Substitutions in a minibinder against a DUF1653 protein

The target is the DUF1653 domain-containing protein from Limnoglobus roseus.

Target sequence: MTDEVKAGRYRHFKGQEYEVVDVACHHETKEAFVVYRALYGERLTWVRPVADFVARVDVPGGGSVARFLYIGTTCDEFPAEDSGDAREGDASA

Starting binder: QSIKKLYETALNLGKKYKDIDLKGIPAHAIIARGTVTIDGVTYNYTIQVSDSKKGLEVFLWPADDPPPPDDKNYIAVYFDKDNPDAPKFTKLN

The predicted pose of the binder on its target:
Amino acid sequence: MTDEVKAGRYRHFKGQEYEVVDVACHHETKEAFVVYRALYGERLTWVRPVADFVARVDVPGGGSVARFLYIGTTCDEFPAEDSGDAREGDASA
Amino acid sequence: QSIKKLYETALNLGKKYKDIDLKGIPAHAIIARGTVTIDGVTYNYTIQVSDSKKGLEVFLWPADDPPPPDDKNYIAVYFDKDNPDAPKFTKLN
């Protein structure tokens, strides 16, 4: 299994979603950065060191979770709308 | 905002789903998301199936929080469906 950062859709552990566009290297330091865009709000584009992007986070229910969970390719559709309603269970859960 | 009030709000949001059947729902699935207003301040929330699938984790963070990478300005509450009166809390700054 590759541990490289795949381009595509990711979900932050709080539930907010992003699209990873690419990984860029700083030309002086050679440090690699994930280039990703928020899929909510102003849809700003950000950079973050690869090690930080792929890190895991402790949560109160025990164990750890991926800071950013890969959830699909750019071909997957996820609702980007802000909704106060409970998510429909139209998928087989 | 009082941290106590935030934790109480997050716990109450999760308890609305205390009777949800988690059978067949994957860990980290978003059960609900939305906003809540506390003393005039709006917060985002998600409610997610815990990693263990034994309970729910509720994340709550300010709606005007800058989009990524603020991993610190949120609270989380976990409760086990079998022990709903013993919630666990994290405070991340």

All structures and binding changes here are computer predictions, not laboratory measurements.

1. Problem: Binder loop residue Ala29 grazes target Arg11, while Asp71 hydrogen-bonds to target His12 and forms salt bridges with Arg48 and Arg67. With valine in place of Ala29 and tyrosine in place of Asp71, does the variant outperform the starting design, our first reference? Solution: No, it is predicted to underperform badly, and no reliable bound arrangement emerges. Removing a negative charge from between arginines is a plausible cause, but this step cannot separate the two substitutions.

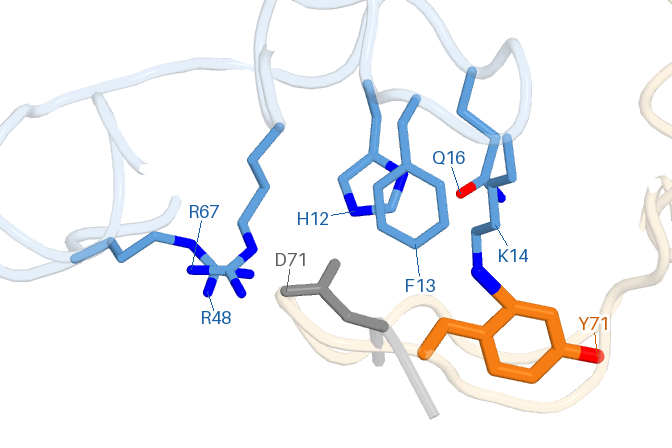
Tyrosine in place of Asp71 near target His12, Arg48 and Arg67, with the old side chain gray, the new one orange and target residues blue. The close-ups each come from a single predicted structure, whose polar contacts are dashed; the text goes by what most predictions agree on, which may be fewer bonds.

2. Problem: Binder loop residue Pro67 rests against target Tyr40, Leu44 and Trp46. Does aspartate in place of Pro67 leave binding unchanged? Solution: No, predicted binding goes up, and this becomes the reference. Aspartate keeps only Tyr40 of those partners but hydrogen-bonds to it, which proline's side chain cannot do. That bond may explain the gain, though the binder also repositions, bringing its Pro69 against target Gln16.

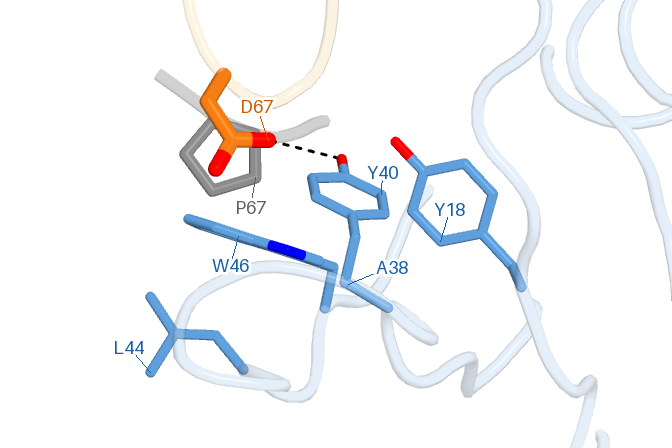
Aspartate in place of Pro67, with target Tyr40, Leu44 and Trp46.

3. Problem: Binder Ala29 still only brushes target Arg11. Is valine in place of Ala29, on its own, harmful or helpful? Solution: Harmful, according to the prediction. Valine gains no real contact, while the binder shifts and its Asp65 loses a salt bridge to target Lys14. The branched side chain may disturb its loop, but the local contacts do not explain the loss.

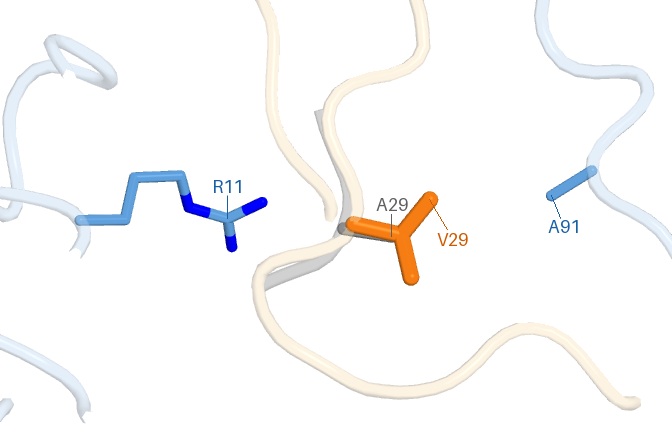
Valine in place of Ala29 near target Arg11, with the old binder overlaid on the new pose.

4. Problem: Consider valine in place of Ala76, a residue in the binder's fourth strand that sits against target Pro60. Does it raise, lower or preserve binding? Solution: It lowers predicted binding sharply. Valine meets target Val59 instead, and binder Tyr78 also leaves Pro60 as the pose changes. There seems to be little room for extra bulk here.

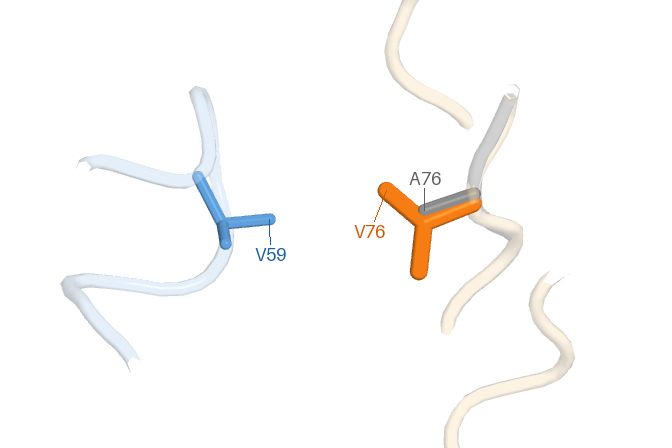
Valine in place of Ala76 beside target Val59, with the old binder overlaid on the new pose.

5. Problem: Binder loop residue Asp65 forms a salt bridge with target Lys14. Can you tell how binding shifts, if at all, with glutamine in place of Asp65? Solution: The prediction shifts downward. Neutral glutamine hardly reaches Lys14, the binder moves, and its Asp71 loses the salt bridge to target Arg48. The negative charge probably helps anchor this loop.

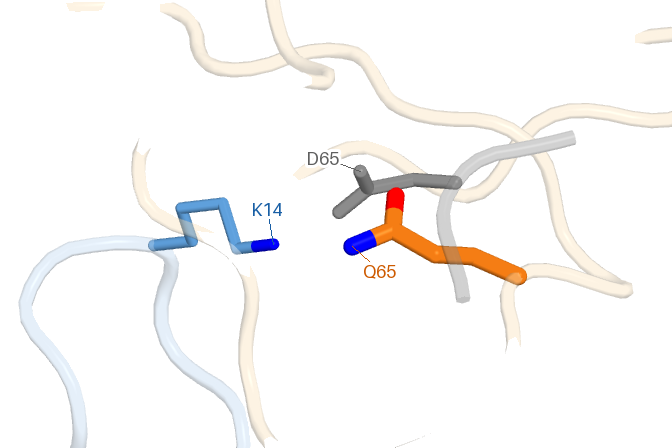
Glutamine in place of Asp65, with target Lys14.

6. Problem: Binder loop residue Pro69 lies against target His12 and Gln16. Is binding preserved with lysine in place of Pro69? Solution: No, it is predicted to be reduced. Lysine lies against target Trp46 instead, and in the shifted pose binder Asp65 and Asp67 lose their bonds to target Lys14 and Tyr40. Proline's rigid ring may hold the loop in a shape that serves these neighbours.

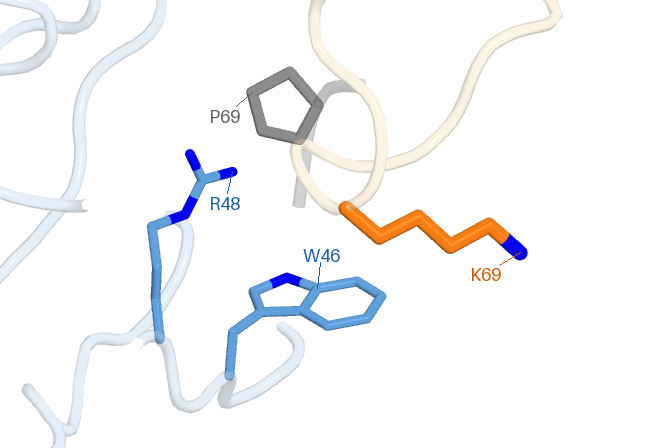
Lysine in place of Pro69 near target Trp46 and Arg48, with the old binder overlaid on the new pose.

7. Problem: Thr46, in the binder's second strand, makes only glancing contact with target Phe13 and Lys14. Is it correct that asparagine in place of Thr46 outperforms the reference? Solution: Correct, it is predicted to bind better and becomes the reference, keeping Asp67. Asparagine hydrogen-bonds to the backbone of both target residues. Its amide extends farther than threonine's hydroxyl, which likely lets it reach this loop.

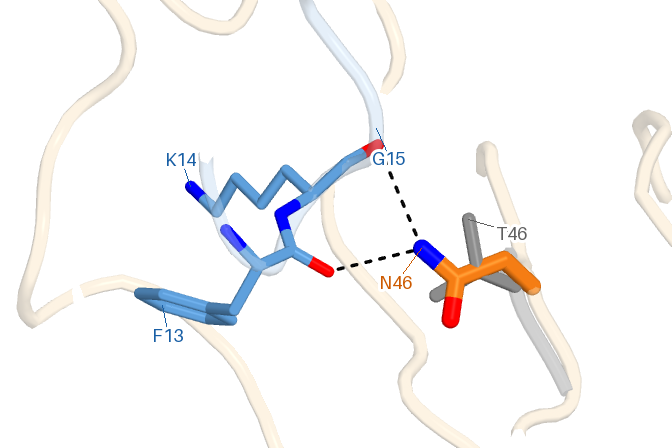
Asparagine in place of Thr46, with target Phe13, Lys14 and Gly15.

8. Problem: Trp61, in the binder's third strand, leans on target Lys14. Does arginine in place of Trp61 leave binding unchanged? Solution: No, predicted binding goes down steeply. Arginine hydrogen-bonds to target Gln16 and the Lys14 backbone and forms a salt bridge with Glu81. But the binder shifts, and its Asn46 and Gln48 lose their bonds to the target backbone. The new contacts apparently cannot repay that loss.

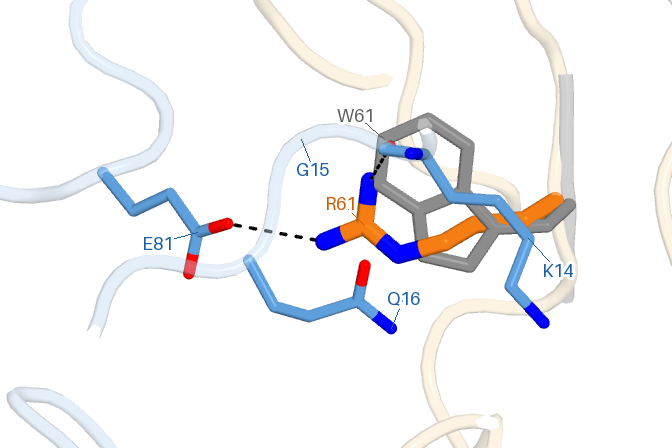
Arginine in place of Trp61 near target Lys14, Gln16 and Glu81, with the old binder overlaid on the new pose.

9. Problem: Binder loop residue Pro68 sits against target Trp46. Is glutamine in place of Pro68 harmful or helpful? Solution: Very harmful, the prediction suggests. Glutamine still touches Trp46, but the pose changes, binder Pro69 leaves target His12, and binder Asn46 loses its bond to target Phe13. Proline probably supplies both stiffness and a good surface for an aromatic ring.

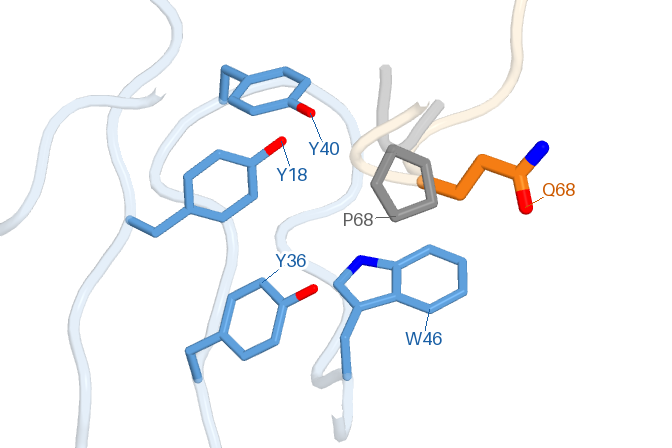
Glutamine in place of Pro68, with target Tyr40 and Trp46.

10. Problem: Consider aspartate in place of Pro69, the binder residue against target His12 and Gln16. Does it raise, lower or preserve binding? Solution: It lowers predicted binding greatly. Aspartate forms a salt bridge with target Arg48 and a hydrogen bond with Tyr36, yet binder Asn46 loses its bonds to the target backbone. Since both charges fare poorly here, the missing proline is the likelier cause.

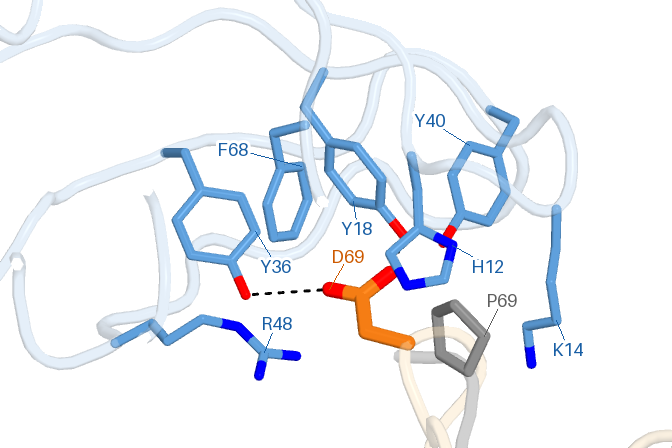
Aspartate in place of Pro69, with target His12, Tyr36 and Arg48.

11. Problem: How does binding shift, if at all, with uncharged threonine in place of Pro69, again giving up the ring that meets target His12 and Gln16? Solution: It shifts far downward in the prediction. Threonine touches target Tyr18 and hydrogen-bonds to Tyr36 and Arg48, but the binder moves and its Asp65 parts from target Lys14. Positive, negative and neutral replacements all lose, which points to the loop's shape.

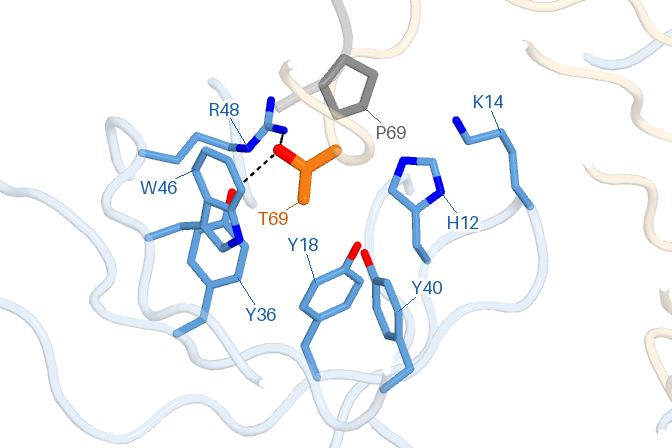
Threonine in place of Pro69, with target Tyr18, Tyr36 and Arg48.

12. Problem: Binder Asp67 touches and hydrogen-bonds to target Tyr40. With Asn46 now present, is binding preserved with the original proline in place of Asp67? Solution: No, predicted binding is reduced. Proline still touches Tyr40 but loses the hydrogen bond, and little else changes. This supports that bond as the source of the gain in step 2.

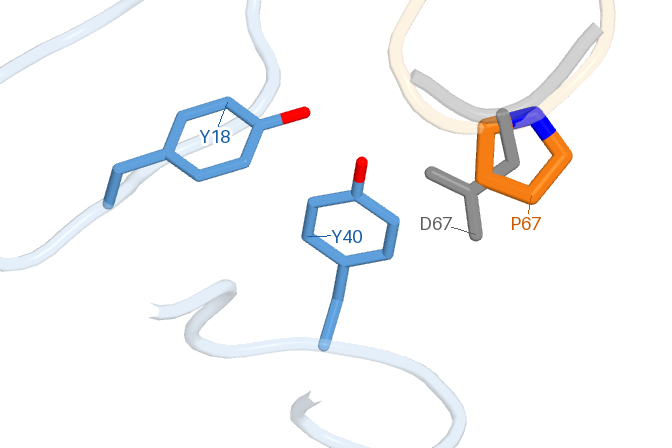
Proline in place of Asp67, with target Tyr18 and Tyr40.

13. Problem: Binder Asn46 hydrogen-bonds to the backbone of target Phe13 and Lys14. Is it correct that methionine in place of Asn46 outperforms the reference? Solution: Incorrect, it is predicted to underperform. Methionine merely rests on Lys14, and nearby binder Gln48 loses its bonds to target Arg11 and Phe13. Taken with threonine, this suggests that the position needs both reach and a polar tip.

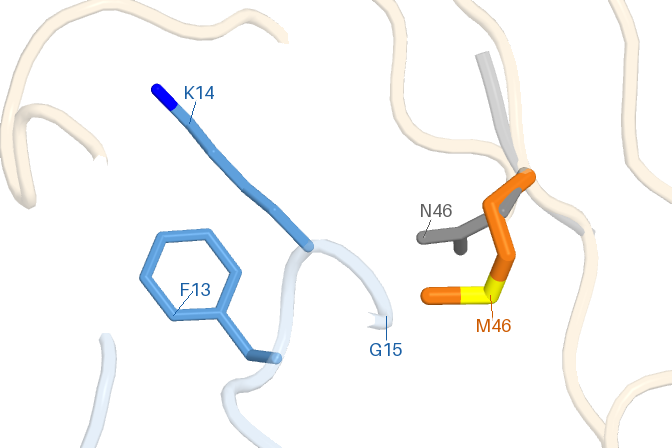
Methionine in place of Asn46, with target Phe13, Lys14 and Gly15.

14. Problem: Glu57, in the binder's third strand, lies against target Val59. Does leucine in place of Glu57 leave binding unchanged? Solution: No, predicted binding goes up, and the variant becomes the reference. Leucine keeps the Val59 contact, and binder Tyr74 now touches target Lys14, although a little hydrogen bonding is lost elsewhere. A nonpolar side chain probably suits valine better than a charge that must shed water.

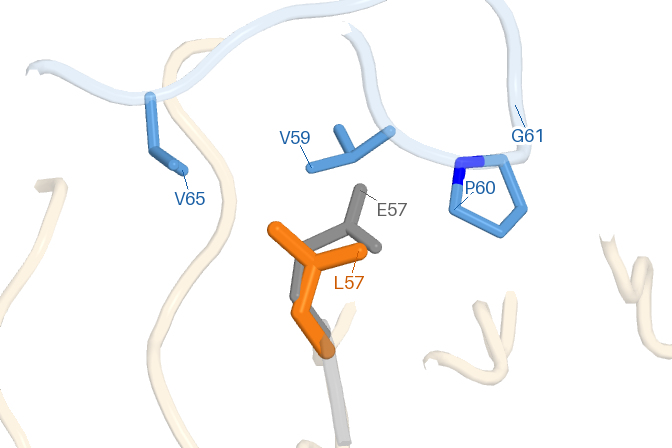
Leucine in place of Glu57, with target Val59, Pro60 and Gly61.

15. Problem: In the binder's loops, Ile30 contacts target Arg11, and Tyr74 contacts target Phe13 and Lys14. Is asparagine in place of Ile30, together with tryptophan in place of Tyr74, harmful or helpful? Solution: Strongly harmful, as modelled. Asparagine largely loses Arg11, while tryptophan keeps tyrosine's partners and adds target Val57. Either lost packing or added bulk could be responsible, since neither substitution is tried alone.

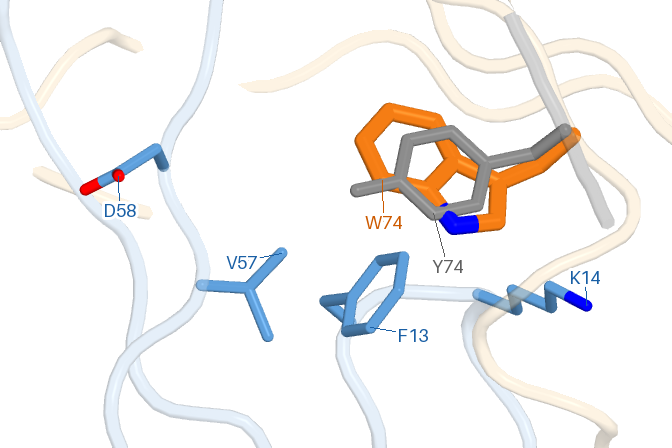
Tryptophan in place of Tyr74, with target Phe13, Lys14 and Val57.

16. Problem: Binder loop residue His28 has a backbone hydrogen bond with target Arg11 and touches Leu69, while binder loop residue Thr90 skims target Pro60. Consider glutamine in place of His28 with asparagine in place of Thr90. Does the pair raise, lower or preserve binding? Solution: It raises predicted binding and becomes the reference. Glutamine keeps histidine's contacts, adds target Val65 and hydrogen-bonds to the Ala66 backbone. Asparagine settles onto Pro60, and binder Asp51 gains a salt bridge with target Arg56. The closer fit may explain the gain, but neither substitution can be credited alone.

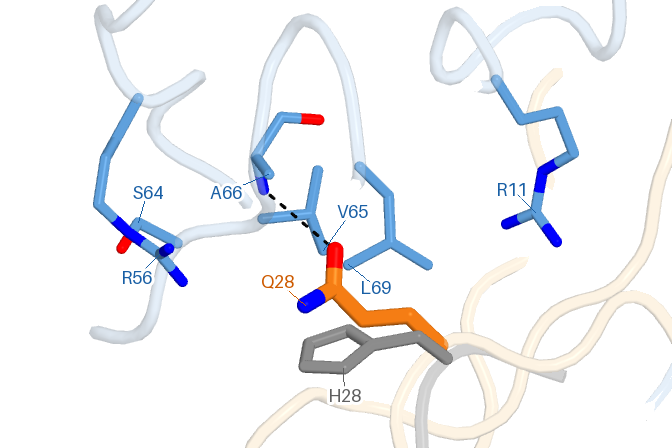
Glutamine in place of His28, with target Arg11, Val65, Ala66 and Leu69.

The best design carries Gln28, Asn46, Leu57, Asp67 and Asn90. It is predicted to bind far better than the starting design, with a confidently modelled interface.

Final binder: QSIKKLYETALNLGKKYKDIDLKGIPAQAIIARGTVTIDGVTYNYNIQVSDSKKGLLVFLWPADDPDPPDDKNYIAVYFDKDNPDAPKFNKLN

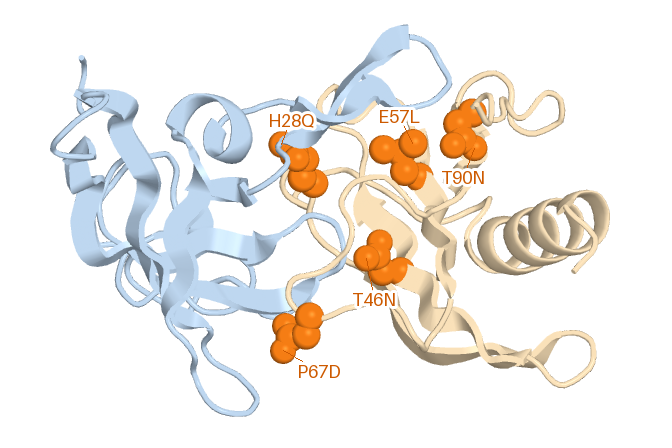
The final complex, with the target pale blue, the binder pale orange and side chains that differ from the start as orange spheres.

Around target Phe13 and Lys14, the predictions favor an amide at binder position 46 that reaches the backbone, tryptophan at 61 and a negative charge at 65. In the same binder loop as Asp65, they favor aspartate at 67 for target Tyr40, and prolines at 68 and 69 against target Trp46, His12 and Gln16. At target Val59 and Pro60, they favor nonpolar leucine at binder position 57 and small alanine at 76.

Binder Gln28 and Asn90 are supported only as a pair. Binder Asp71, which meets target Arg48 and Arg67, seems worth keeping, as do binder Ile30 and Tyr74, though each is changed only alongside another residue.

The predictions argue against valine at binder positions 29 and 76, against replacing Pro68 or Pro69, and against new polar contacts that cost the existing bonds to the backbone of target Phe13 and Lys14.